# Fitting a helical minibinder to thioredoxin

The surface around thioredoxin's Trp-Cys-Gly-Pro-Cys motif poses a mixed chemical problem. Tryptophan, proline and methionine side chains lie beside charged residues and loop backbone, so a binder has to cover the nonpolar groups while leaving the polar ones a partner or access to water.

Thioredoxin target: MSEPQIIRCPSCGATNRISEAAREKILGGLAPVCGRCKTPLAADPGPLTVTDATFSAEVERSPLPVLVDMWAPWCGPCRMIAPSLDELATEMAGRVRFAKLNVDENPATASRFNVRSIPALLVFAGGREVDRIVGVQPKSEIAKRLRRFAS

Starting minibinder, 94 residues: NKKEEINKKFMELNQEDQDKFAEKMKKFMEKLRKEGKGVSKEQKELLEKHAEENLKMEKKALKEAETEEDIQKALKKMRKKMEKFLKEFEKLMQ

Folding the sequences together gives this model.
């Protein structure tokens, strides 16, 4: 007898059990959603675009720790670290949420957190900024800093 | 290894240049906001073109630079492109 599959929601971290009946619905083209937050469980865990309007809900009230990538279109180094963040978002899905905020378009949030140099990776846990990584860092260093907050 | 050390030095010096560039861009964006303007389509296209060219130069330097002289040549070329971009961007603000 096959065991039910257990999937952590990439958005909220909640444990979801996928029954054999639900798996048959998936094979028939129906995608299951998280029981808590309704995010599709197969959703791409890649960085979520946030704005001044959505920052509080998506970052500060997140049940998971959130790494927020502060970037701008003109910033070459910001583009250099983006693949590392995409990879980490996949590897840490269900444990850490990844977001990105364009500081040119969202000056209120950038000013509120005193973002003076980009790229800047702000780590939030429990609604508070708990760490900040400024400048380009290797993927391994970013992962090392996040490990403390991922459970 | 020596290549990793060269790349690390390139990235550190490049970050210093990017911080100076970021300060100038912040001033441009503040001026646009004070005038009640957004970033125009032409300005967005110029930004994307610059960002693509700069990323290509950064990747080339990370791949090819073996000496501090190589780093300085790459940074000099990138600074020249940054200065040209800033002049073009400023013209679009007028």
């Amino acid at each position: 007898m096959s065991e039910p599959q257990i999937i952590r929601c990439p958005s909220c971290g909640a444990t979801n059990r996928i029954s054999e009946a639900a798996r048959e619905k998936i094979l028939g083209g129906l995608a299951p959603v998280c029981g808590r937050c309704k995010t599709p469980l197969a959703a791409d865990p890649g960085p979520l675009t946030v704005t001044d309007a959505t920052f509080s809900a998506e970052v500060e009230r997140s049940p998971l720790p959130v790494l927020v990538d502060m970037w701008a279109p003109w910033c070459g180094p910001c583009r250099m670290i983006a693949p590392s963040l995409d990879e980490l978002a996949t590897e840490m899905a269900g444990r850490v949420r990844f977001a990105k905020l364009n500081v040119d378009e969202n000056p209120a949030t950038a000013s509120r957190f005193n973002v003076r140099s980009i790229p800047a990776l702000l780590v939030f846990a429990g609604g508070r900024e708990v760490d900040r990584i400024v400048g380009v860092q290797p993927k391994s260093e970013i992962a090392k800093r996040l490990r403390r907050f991922a459970s | 290894n020596k290549k990793e050390e060269i790349n690390k030095k390139f990235m550190e010096l490049n970050q210093e240049d990017q911080d100076k560039f970021a300060e100038k861009m912040k001033k441009f964006m503040e001026k646009l906001r004070k005038e009640g303007k957004g970033v125009s389509k032409e300005q967005k296209e110029l930004l994307e073109k610059h960002a693509e060219e700069n990323l290509k130069m950064e990747k080339k330097a990370l791949k090819e630079a073996e000496t501090e002289e190589d780093i300085q040549k790459a940074l000099k070329k990138m600074r020249k492109k940054m200065e040209k971009f800033l002049k073009e961007f400023e013209k679009l603000m007028q």

All structures and binding effects described here are computational predictions, not laboratory measurements. Each mutant is made from and compared with the current lead, initially the starting design, and every replacement is in the binder.

## 1. Glu48→Lys and Ala51→Met

Together, these helix 2 replacements are predicted to diminish binding. In the current lead, Glu48 forms a salt bridge with target Arg79, and Ala51 sits against target Trp74 and Arg79. The mutant cannot be placed reliably. Lysine may repel the arginine, or methionine may be too bulky, but their effects cannot be separated.

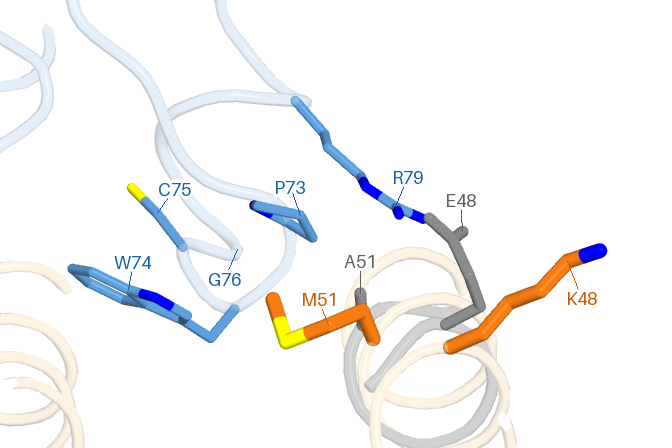
Glu48→Lys and Ala51→Met near target Trp74 and Arg79, with old side chains in gray, new ones in orange and target residues in blue. Dashes in these pictures mark polar contacts in a single prediction; the text counts only contacts that most of the models share.

## 2. Gln72→Glu

The predicted effect of Gln72→Glu is neutral, and the current lead stays. Neither side chain makes a consistent target contact from this helix 3 position, which probably explains why the added charge matters little.

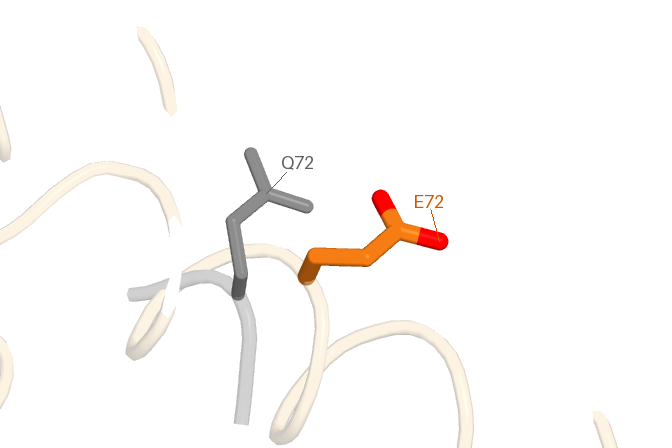
Gln72→Glu, with no target residue near enough to be drawn.

## 3. Gln18→Tyr and Leu62→Ala

This pair has a negative predicted effect. Gln18 in helix 1 rests on target Pro77, and Leu62 in helix 2 meets target Met80, whereas the mutant's binding geometry is uncertain. The tyrosine ring could crowd the proline, alanine could leave the methionine uncovered, or both.

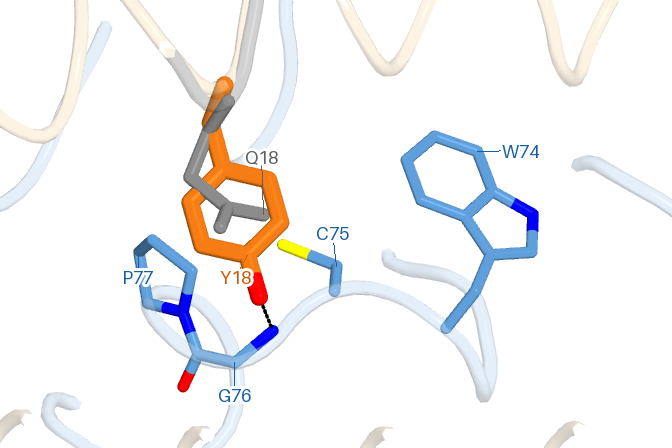
Gln18→Tyr beside target Trp74, Cys75, Gly76 and Pro77.

## 4. Glu48→Asp

Glu48→Asp leaves predicted binding about the same and is not kept. Aspartate retains the charge but is one methylene shorter, and the salt bridge to target Arg79 dwindles to a glancing contact. The full bridge therefore seems dispensable in this design.

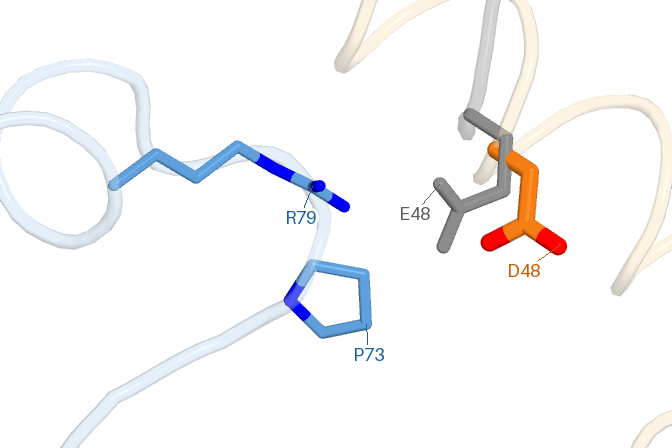
Glu48→Asp near target Pro73 and Arg79.

## 5. Leu47→Gln

Leu47→Gln is predicted to boost binding greatly, and this mutant becomes the current lead. Leucine at this helix 2 position contacts only target Trp74, while glutamine lies against Pro73 as well. Elsewhere, binder Asn54 now reaches target Gly76, and binder Phe85 meets target Trp74. A slimmer side chain with a polar tip may suit this loop and let the binder settle more closely.

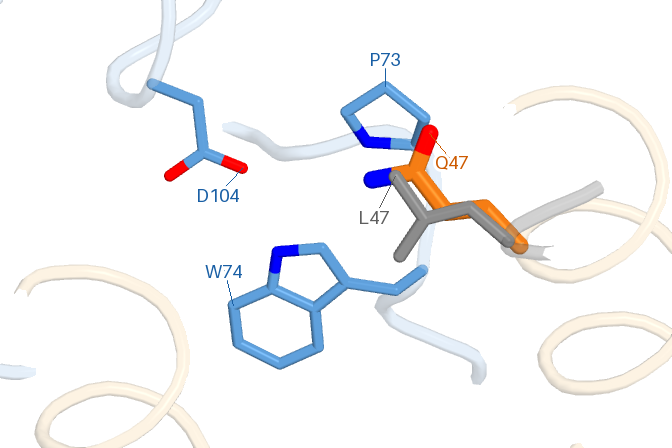
Leu47→Gln with target Pro73, Trp74 and Asp104.

## 6. Met25→Leu and Leu55→Tyr

The predicted effect of these two replacements is strongly negative. Beforehand, Met25 in helix 1 lies against target Trp74 and Leu55 in helix 2 against target Met80; afterward, no dependable arrangement emerges. Branched leucine may follow the indole ring less well than flexible methionine, and tyrosine may be too large, though neither is tested alone.

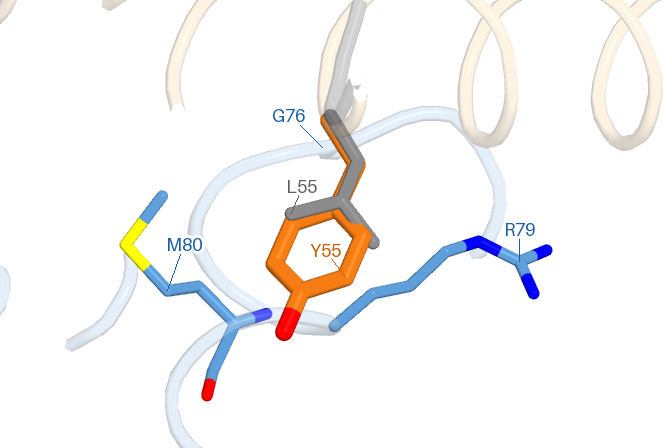
Leu55→Tyr near target Gly76, Arg79 and Met80, with the mutant laid onto the current lead's pose.

## 7. Gln15→Arg and Ala51→Leu

Combining these replacements is predicted to diminish binding sharply. In the current lead, Gln15 in helix 1 hydrogen-bonds to the backbone of target Ile118, and Ala51 tucks against target Trp74 and Arg79. The mutant's placement is unresolved. Arginine may spoil the backbone bond, and leucine may overfill alanine's space, as methionine might in mutant 1. Either could account for the result.

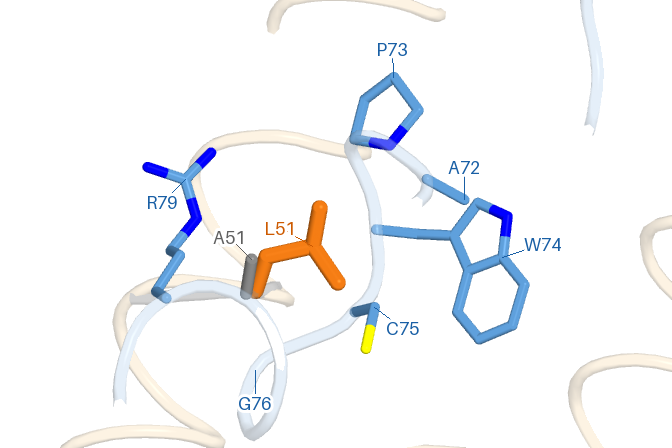
Ala51→Leu near target Trp74 and Arg79, with the mutant superimposed on the current lead's pose.

## 8. Phe21→His

For Phe21→His, the predicted effect is negative. In the current lead this helix 1 phenylalanine only grazes target Trp74, and histidine does likewise, so the contacts do not explain the loss. A more polar ring might pack less well within the binder itself.

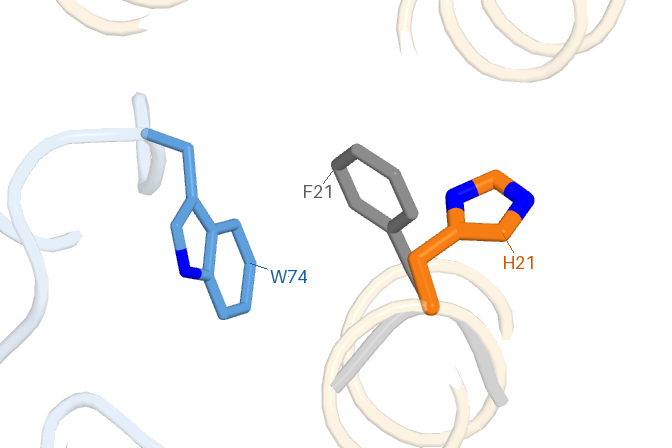
Phe21→His beside target Trp74.

## 9. Glu58→Lys

A large negative effect is predicted for Glu58→Lys. Despite its charge, this helix 2 glutamate lies against the nonpolar Pro77 and Met80 of the target. With lysine, the complex has no trustworthy geometry. A positive charge may be harder to accommodate on this patch, perhaps because target Arg79 belongs to the same helix as those residues.

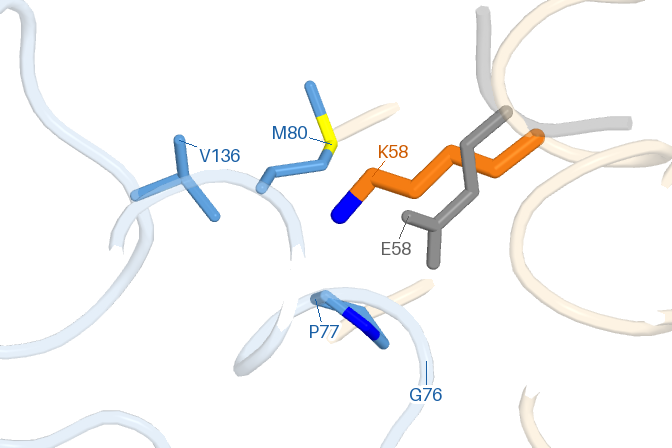
Glu58→Lys among target Gly76, Pro77, Met80 and Val136.

## 10. Gln47→Arg

Gln47→Arg is predicted to diminish binding, so glutamine stays. Arginine keeps the contact with target Pro73 and adds a salt bridge to target Glu105, while binder Gln15 gains a hydrogen bond to target Ser117. However, position 47 loses target Trp74, and binder Asn54 loses target Gly76. The new polar contacts apparently do not make up for the lost packing.

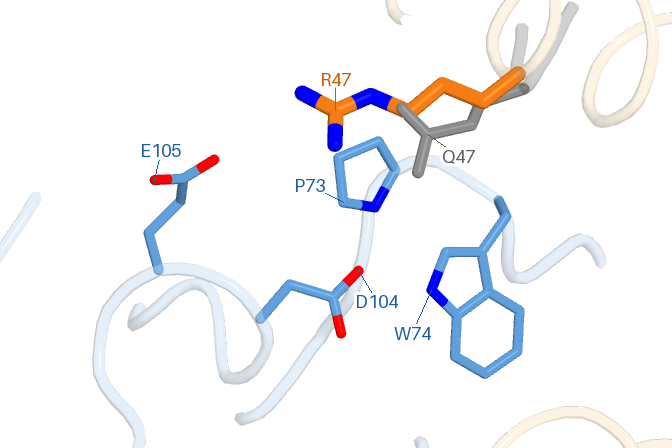
Gln47→Arg with target Pro73, Trp74, Asp104 and Glu105.

## 11. Met11→Leu and Asn54→Val

The predicted effect is positive, and both replacements enter the current lead. In helix 1, Leu11 contacts target Val136 just as methionine does. In helix 2, Val54 only brushes target Gly76, which asparagine meets more fully. These contacts do not explain the gain. Leucine's lower flexibility or the removal of a polar amide could help, but neither replacement can be credited alone.

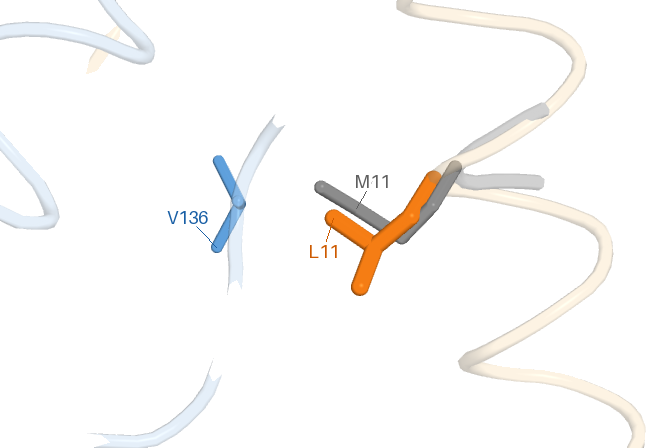
Met11→Leu beside target Val136.

## 12. Asp19→Arg

Asp19→Arg is predicted to diminish binding severely. Aspartate in helix 1 sits against target Ser117 and hydrogen-bonds to it, whereas arginine merely skims target Trp74, and the binder shifts. Its Leu11 moves from target Val136 to Pro77, and its Gln15 gains contact with target Trp74 and a hydrogen bond to the backbone of target Arg116. Binder Gln18 and Met25 lose target Pro77 and Trp74, respectively. The short carboxylate probably helps hold helix 1 in register.

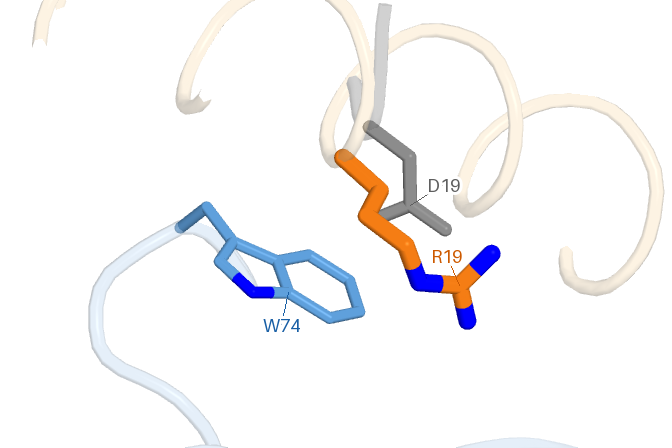
Asp19→Arg near target Trp74, with the old binder laid onto the new pose.

## 13. Ala22→Val

Predicted binding is essentially unchanged by Ala22→Val, and the current lead keeps alanine. Valine preserves this helix 1 position's contact with target Trp74 and also reaches target Ile118. There seems to be room for it, though its lower helix propensity may offset the extra packing.

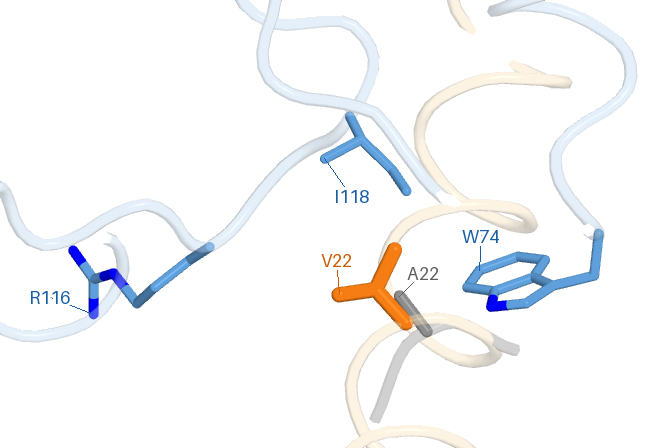
Ala22→Val with target Trp74, Arg116 and Ile118.

## 14. Ala51→Pro

Ala51→Pro has a strongly negative predicted effect. Alanine fits against target Trp74 and Arg79, but the proline mutant finds no well-defined position on the target. Proline lacks the amide hydrogen needed for helical hydrogen bonding, so it probably distorts helix 2 at the interface. This result says little about side-chain size alone.

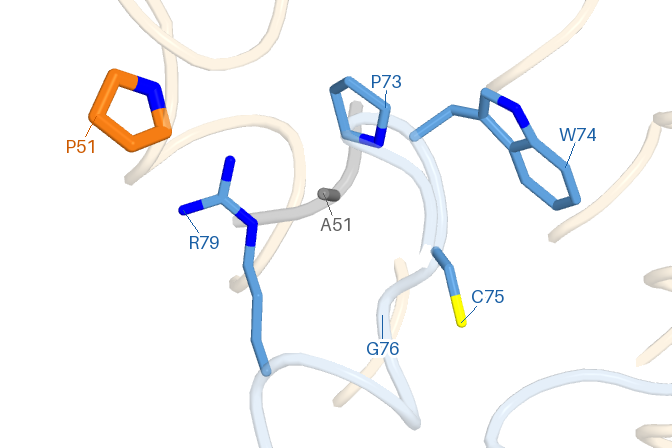
Ala51→Pro near target Trp74 and Arg79, with the mutant overlaid on the current lead's pose.

## 15. Glu58→Met

Glu58→Met is predicted to boost binding and is carried into the current lead. Methionine meets the same target residues as glutamate, Pro77 and Met80. Binder Val54 now rests on target Gly76, while binder Phe85 loses target Trp74. An uncharged side chain plausibly covers this nonpolar patch without the cost of stripping water from a charge, which also fits the poor result with lysine.

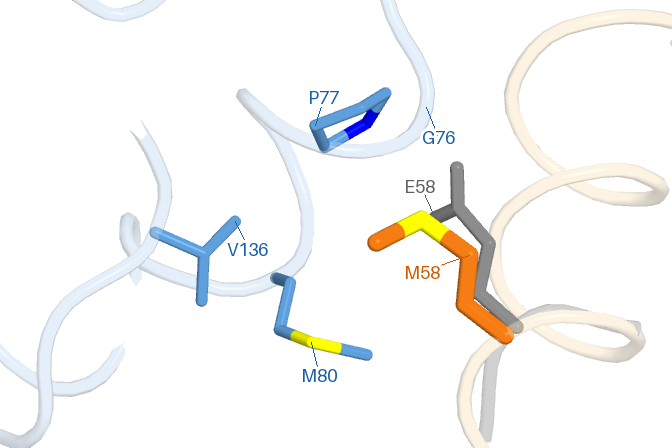
Glu58→Met among target Gly76, Pro77, Met80 and Val136.

## The final design and the target's preferences

Mutant 15 is the best design overall. It carries Met11→Leu, Leu47→Gln, Asn54→Val and Glu58→Met, which together are predicted to boost binding greatly over the start, and its interface is modelled with confidence.

Final sequence: NKKEEINKKFLELNQEDQDKFAEKMKKFMEKLRKEGKGVSKEQKELQEKHAEEVLKMMKKALKEAETEEDIQKALKKMRKKMEKFLKEFEKLMQ

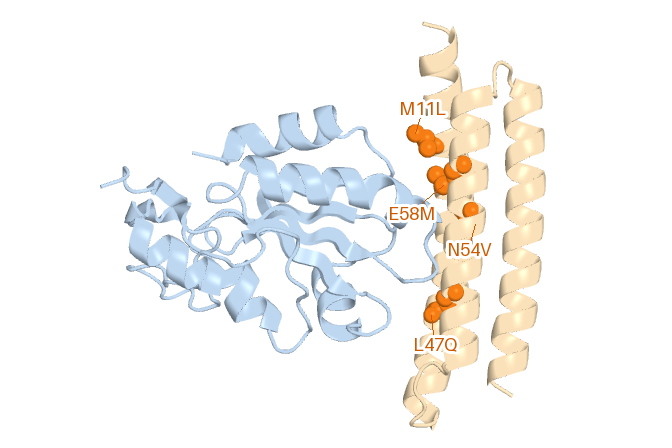
The whole final complex, with the target in pale blue, the binder in pale orange and side chains that differ from the start as orange spheres.

The predictions favor a nonpolar cradle for target Trp74, built from binder Phe21, Ala22, Met25 and Ala51, with valine tolerated at 22. Beside it, position 47 does best with glutamine, which spans target Pro73 and Trp74. The target's Gly76, Pro77 and Met80 are covered by binder Gln18, Val54, Leu55, Met58 and Leu62, with methionine preferred to either charge at 58. Binder Leu11 covers target Val136, although it and Val54 are supported only as a pair.

Polar contacts appear to position these surfaces. Binder Asp19 supplies a short hydrogen-bonding partner for target Ser117, and binder Gln15 bonds to the backbone of target Ile118. Binder Met29 and Arg33 engage target Asp104, and binder Glu48 and Glu52 pair with target Arg79, although aspartate serves about as well at 48 in the starting design.

The predictions disfavor arginine at binder positions 19 and 47, histidine at 21, proline at 51 and lysine at 58. Bulkier residues at 15, 18, 51 and 55 are also suspect, but that evidence comes only from double mutants.